# Designing a minibinder for acetaldehyde dehydrogenase

The target was acetaldehyde dehydrogenase: MNRDPARMNPPQASTFKMDTTPESGAGNVEPRTVEQVTATPAALELIDKLKTAHGDLMFHQSGGCCDGSAPMCFAAGEFVLGDADRLLGHIGGMPFYIGQAQYAYWKHTQLIIDVVPGRGGMFSLEGSTGFRFLTRSRLFDDAEWSILEQDGRV

The starting binder was: SREVTLEELKEVYRLIKILIKEFNIPVYNLIDEDEITLDDYQDLENALNYIIRKYAGPKKVYDKLTDKQKELIKEAKEYKYEYFIKAKQ

Predicted structure:
Amino acid sequence: MNRDPARMNPPQASTFKMDTTPESGAGNVEPRTVEQVTATPAALELIDKLKTAHGDLMFHQSGGCCDGSAPMCFAAGEFVLGDADRLLGHIGGMPFYIGQAQYAYWKHTQLIIDVVPGRGGMFSLEGSTGFRFLTRSRLFDDAEWSILEQDGRV
Amino acid sequence: SREVTLEELKEVYRLIKILIKEFNIPVYNLIDEDEITLDDYQDLENALNYIIRKYAGPKKVYDKLTDKQKELIKEAKEYKYEYFIKAKQ
């Protein structure tokens, strides 16, 4: 009985690394990138729909210090960036910006952009879709934090 | 810091409606004032910030505003300070 039926023995030269048991990681450390912002599959699906309707997008997290905050979504170039805005990463291939004061608050956490039913903000592109973005977060673990420090991103 | 009241948020909302009309701003999701709750705090802050940045941030844009528009932007900045900066301190 395999935990991963799609990986039933054989397949699968598709992953070069032997997808073996827990021992596999100890002596074979590859450089790992750590994303400071990512998105759930549901959010990626909404982002794809918005890209189809509006072209390239951009996101900005300017407010909210707690769970339940949301970024705003604009067509690329429609939000005026200032000197205090920082590119945090990309979601769905689209740039995600955060204000520097908000970054100081959030920097210990990975932002995870989700989507839920509800009304979006009045000027955000998803506002008429019946869905709203929702910023979730989790703390980086020690290994992730070390990578961010090595990269000069924190 | 202090809690911003529902009536204060409705005041912010009313100013945003005036700004939408004066600047002819496209809106994707406009709700009635009586639907505003305390859960709208961040969305109202975001809306006010958006208007200020887009319609009064760049010098070229600001310099072309009428006196009425400049007064409304001044009021918007005062509301931003009172309800979204000072209140959080």
């Amino acid at each position: 009985m395999n935990r991963d039926p799609a990986r039933m023995n054989p397949p699968q030269a598709s992953t070069f690394k032997m997808d073996t048991t827990p021992e596999s990681g100890a002596g074979n450390v590859e450089p790992r990138t750590v994303e400071q912002v990512t998105a759930t599959p549901a959010a990626l699906e909404l982002i794809d729909k918005l890209k189809t309707a509006h072209g390239d997008l951009m996101f900005h997290q300017s407010g909210g210090c707690c769970d339940g905050s949301a970024p705003m979504c604009f067509a690329a170039g429609e939000f005026v960036l200032g000197d205090a805005d920082r590119l945090l990463g990309h979601i769905g291939g689209m740039p995600f910006y955060i204000g520097q004061a908000q970054y100081a608050y959030w920097k210990h956490t990975q932002l995870i952009i989700d989507v839920v039913p509800g009304r979006g903000g009045m000027f955000s592109l998803e506002g008429s879709t019946g869905f709203r973005f929702l910023t979730r977060s989790r703390l980086f673990d020690d290994a992730e934090w070390s990578i961010l420090e090595q990269d000069g991103r924190v | 810091s202090r809690e911003v009241t529902l009536e204060e948020l409705k005041e912010v909302y009313r100013l945003i409606k005036i700004l939408i009309k004066e600047f002819n701003i496209p809106v994707y999701n406009l709700i009635d004032e009586d639907e505003i709750t305390l859960d709208d705090y961040q969305d109202l802050e975001n809306a006010l910030n958006y208007i200020i940045r887009k319609y009064a941030g760049p010098k070229k844009v600001y310099d072309k505003l009428t006196d009425k528009q400049k007064e409304l932007i001044k009021e918007a900045k005062e509301y931003k300070y009172e309800y979204f900066i000072k209140a959080k301190q």

Every structure and outcome here was predicted by computer, and none was measured.

## The second helix and the binding loop

Round 1 tried Q42F+A47V, and predicted affinity decreased sharply. The binder's Gln42 had hydrogen-bonded to the backbone of target Gly63 and Ala70, which phenylalanine's ring could not do. Nearby on the second helix, Val47 kept alanine's contacts with target Met122 and Phe123. Lost hydrogen bonds or added bulk could have been responsible.

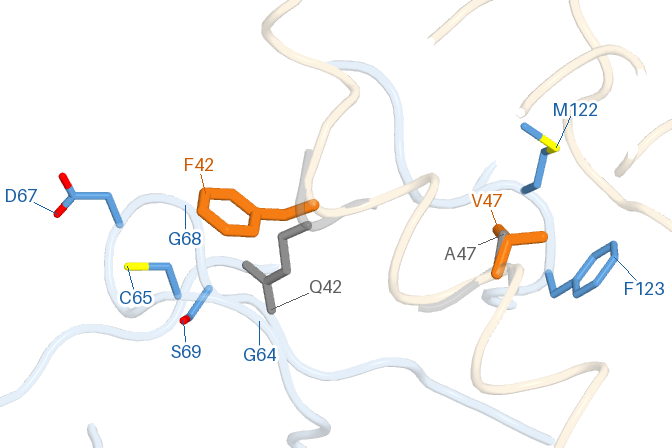
Q42F+A47V near target Gly64, Cys65, Gly68, Met122 and Phe123, with old side chains gray, new ones orange and target residues blue. Only one of the repeated predictions is pictured each time, with dashes for its possible hydrogen bonds; the discussion ignores those that don't recur across predictions.

In round 2, I16Y+Y28R gave a far poorer predicted binder. In the parent, meaning the best design so far, first-helix Ile16 touched target Met122 and Phe123, while loop residue Tyr28 lay along target residues 122–125. The variant could not be placed reliably, so its contacts offered no explanation.

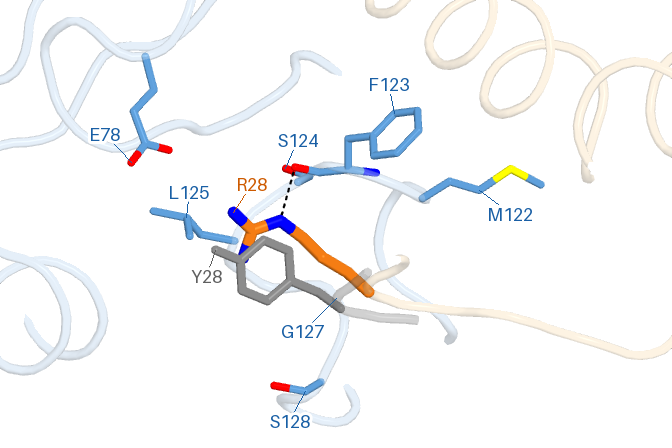
Y28R with target Glu78 and Met122 through Leu125.

Round 3, N46E+R53N, was predicted to impair binding. Glutamate lost binder Asn46's hydrogen bond to target Ser62. The binder's Arg53 had engaged the target through Phe79, the Val80 backbone and a salt bridge to Asp85, whereas the shorter, neutral asparagine only grazed Phe79. Either loss may have mattered.

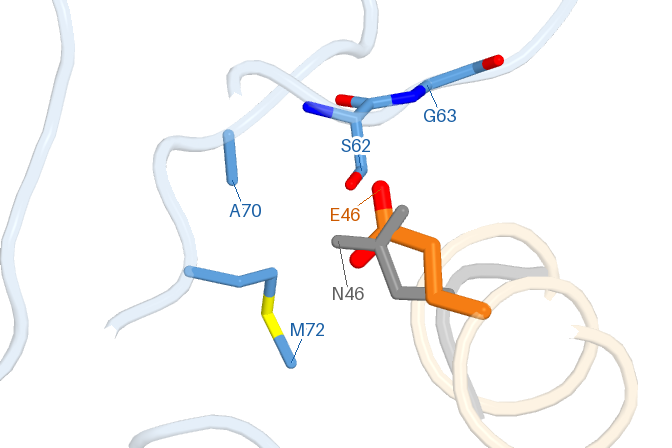
N46E beside target Ser62, Gly63, Ala70 and Met72.

Y28D+I31P, in round 4, was predicted to improve binding and became the parent. Binder Asp28 gave up tyrosine's contacts, while Pro31 stayed against target Arg119. Between them in the loop, Leu30 now reached target Met122. Proline may have favorably stiffened the loop, but the contacts did not clearly explain the gain.

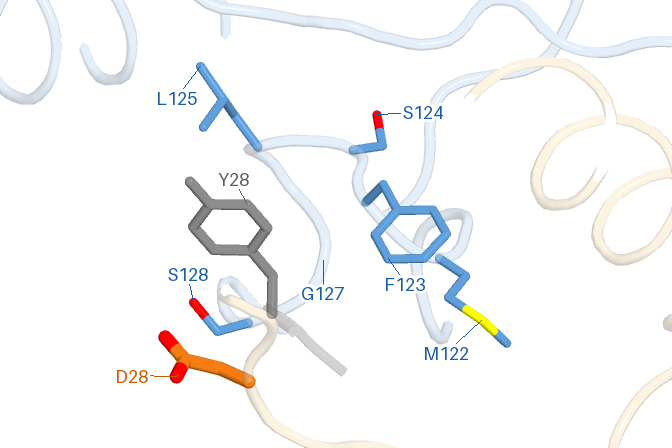
Y28D alongside target Met122 through Leu125, Gly127 and Ser128.

## Around the target's Phe123

Round 5 introduced I25L alone; predicted affinity increased, and the mutation was carried forward. Both side chains touched target Phe123 from the binder's loop. Leucine branches farther from the backbone and may have eased the fit, as binder Ile16 regained contact with target Met122.

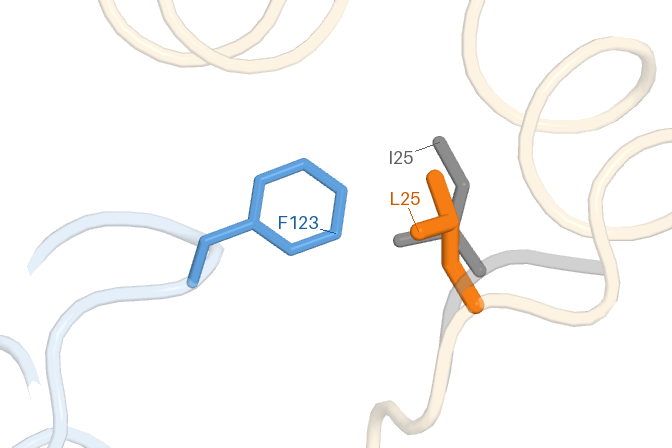
I25L next to target Phe123.

Round 6 combined the reversions L25I+P31I and left predicted binding about the same, so the parent stayed. The isoleucines kept the respective contacts with target Phe123 and Arg119. Any advantage of leucine or proline therefore seemed to depend on the surrounding sequence.

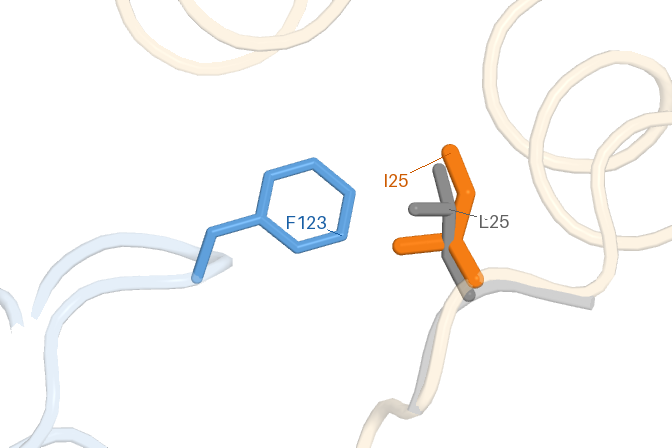
L25I next to target Phe123.

With L25F in round 7, predicted affinity was essentially unchanged. Phenylalanine met target Phe123 as leucine had, suggesting room for several hydrophobic shapes. Leucine was retained.

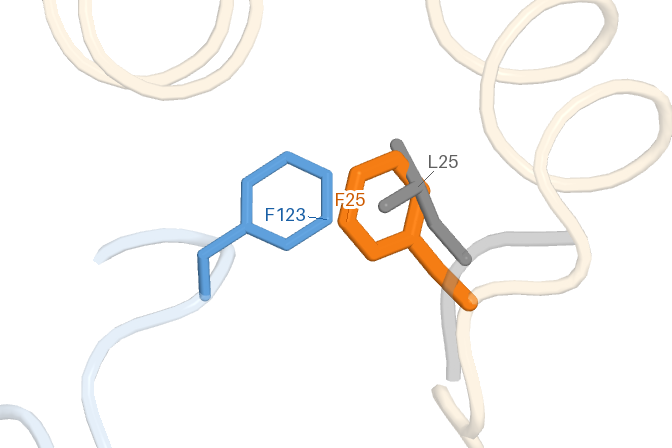
L25F next to target Phe123.

Round 8 tested L25I+R53Y, which was predicted to diminish binding greatly. Binder Ile25 still touched target Phe123. Tyrosine rested against target His60, Ser62 and Phe79, but lacked arginine's bonds to the Val80 backbone and Asp85. Losing those polar links was a plausible cause, although R53Y was not tested alone.

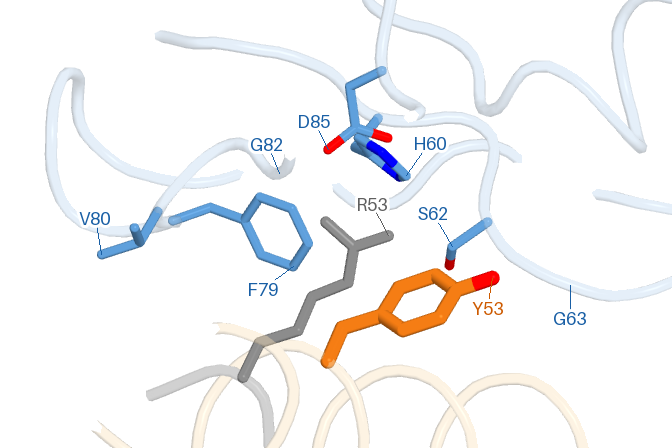
R53Y among target His60, Ser62, Phe79, Val80 and Asp85.

Round 9 brought D28Y+A47S, a better predicted binder and the next parent. The restored Tyr28 formed backbone hydrogen bonds with target Met122 and Ser128 and lay along the loop between them. On the binder's second helix, Ser47 kept alanine's contact with target Phe123 but not Met122. The renewed loop pairing may have helped, though its effect could not be separated from serine's.

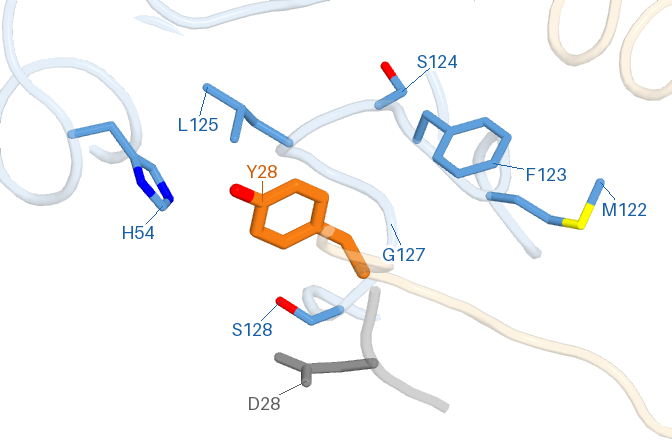
D28Y near target His54 and the Met122–Ser128 loop, with the old binder laid onto the new pose.

## The helix surfaces and the target's Arg119–Ser128 loop

E11K+L38E made little difference to predicted binding in round 10 and was not kept. Neither helical position held a lasting contact with the target before or after, which probably explained why the charge changes were tolerated.

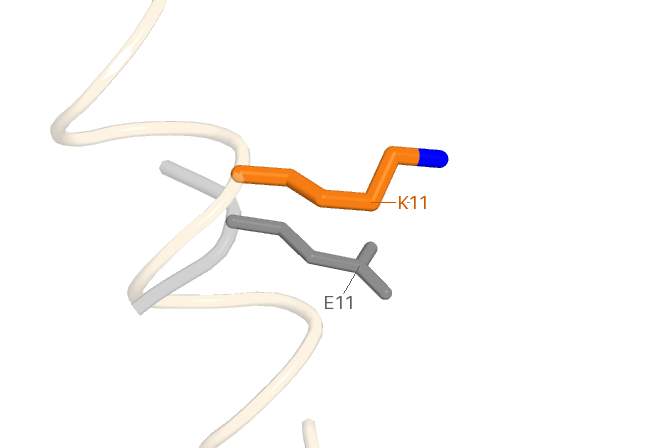
E11K, with no target residue close enough to be drawn.

In round 11, V27F+D43V was predicted to impair binding severely. The parent's Asp43 sat against target Gly121 and hydrogen-bonded to the Met122 backbone; nonpolar valine merely brushed that loop. Binder Phe27 kept valine's contact with target Phe123 but lost Met122. The binder's Tyr28 also lost its bond to target Ser128, suggesting a wider disturbance.

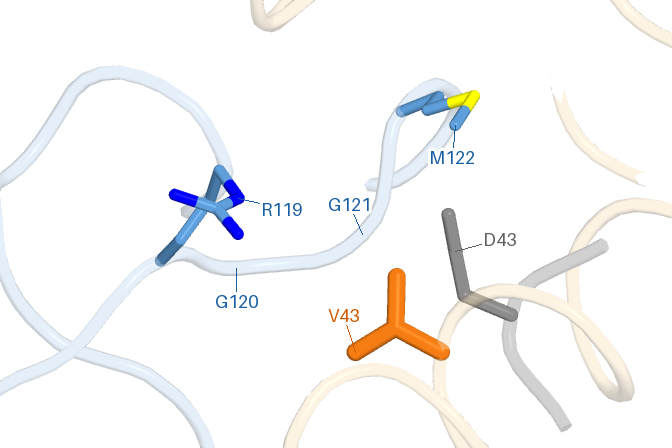
D43V facing target Arg119, Gly120, Gly121 and Met122.

Round 12 paired L25I+N29H, and predicted affinity decreased steeply. Binder Ile25 remained against target Phe123. Histidine kept asparagine's hydrogen bond to target Gly120 and added others to Gly121 and Gly127. However, the backbone pairings of binder position 29 with target Met122 and binder Tyr28 with target Ser128 disappeared. The new bonds may have come at the cost of loop alignment.

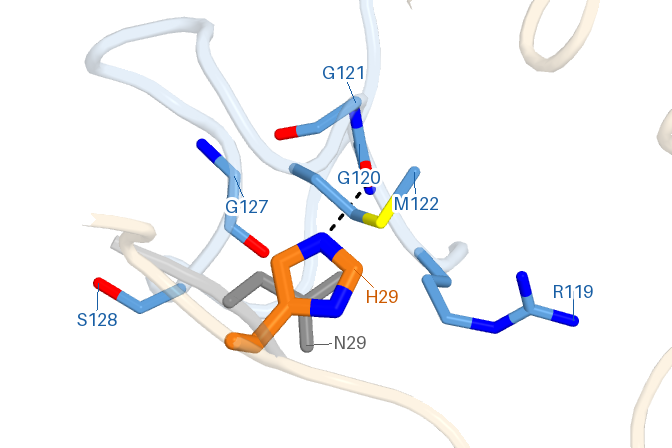
N29H amid target Arg119 through Met122, Gly127 and Ser128.

Round 13, Y28Q+E35W, was about level with the parent in predicted binding and was set aside. Binder Gln28 preserved the backbone bond to target Met122 and much of tyrosine's packing, so an aromatic ring seemed unnecessary there. Farther along the binder's loop, Trp35 only skimmed target Arg119, to which the glutamate's backbone had hydrogen-bonded.

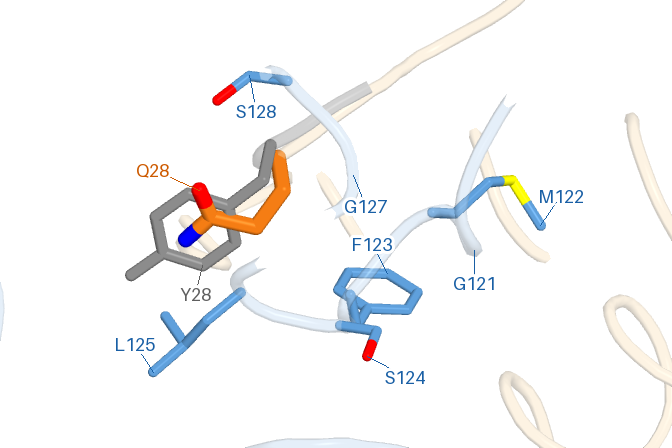
Y28Q alongside target Gly121 through Leu125, Gly127 and Ser128.

N29L+D40Q produced a poorer predicted binder in round 14. Binder Leu29 still touched target Arg119 and Gly127 but lost asparagine's hydrogen bonds. Neutral Gln40, on the binder's second helix, could not replace aspartate's salt bridge to Arg119. Either polar loss could have contributed.

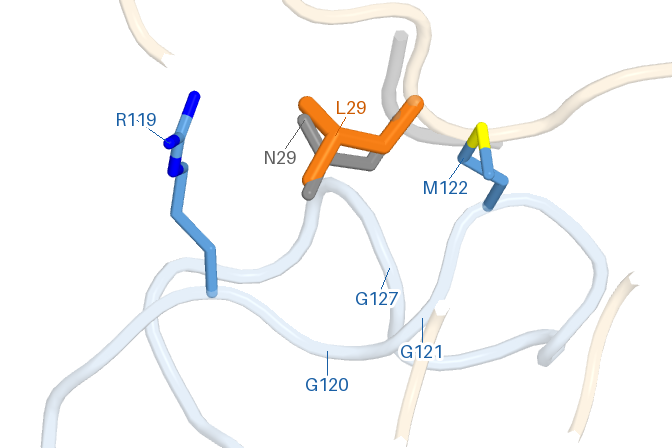
N29L near target Arg119 through Met122 and Gly127.

Round 15 tried Y28I+D43Y, which was predicted to diminish binding markedly. Binder Ile28 kept most of tyrosine's contacts but not the bond to target Ser128. Binder Tyr43 leaned on target Arg119, Gly121 and Met122 without aspartate's hydrogen bond. As in round 11, this suggested that position 43 suited a small polar side chain, though neither round isolated it.

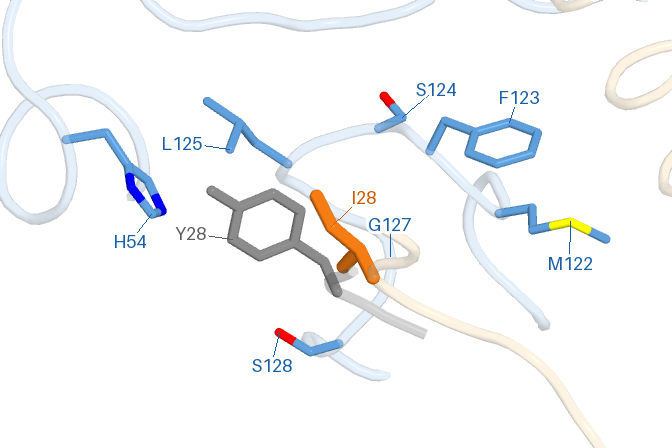
Y28I near target His54 and the Met122–Ser128 loop.

## The interface as a whole

The best design came from round 9. It differed from the start by I25L+I31P+A47S and was a far better predicted binder, with a confidently modelled interface.

Its sequence was: SREVTLEELKEVYRLIKILIKEFNLPVYNLPDEDEITLDDYQDLENSLNYIIRKYAGPKKVYDKLTDKQKELIKEAKEYKYEYFIKAKQ

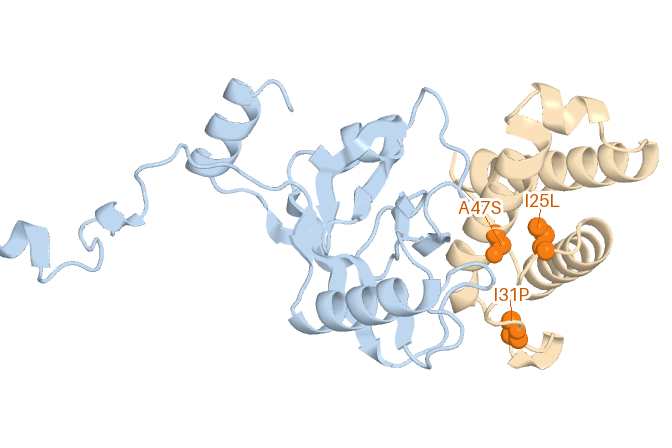
The final complex, with the target pale blue, the binder pale orange and side chains that differ from the start as orange spheres.

The predictions favored a hydrophobic cradle for target Phe123, built from binder Ile16, Ile20, Leu25, Val27, Tyr50 and Ile51, with a small residue at 47. Beside it, binder positions 28 and 29 paired with the target's backbone. Position 28 accepted varied side chains, whereas variants that replaced Asn29 fared worse.

Around that core, the predictions favored specific polar partners: binder Asp40 for target Arg119, binder Arg53 for target Asp85 and Val80, and the binder's Gln42, Asp43 and Asn46 for target Ala70, Met122 and Ser62, respectively. These preferences came from paired mutations, so each remained an inference. The changes to avoid were those that gave up these salt bridges and hydrogen bonds, especially for bulky or nonpolar side chains, even when the replacement still touched the target.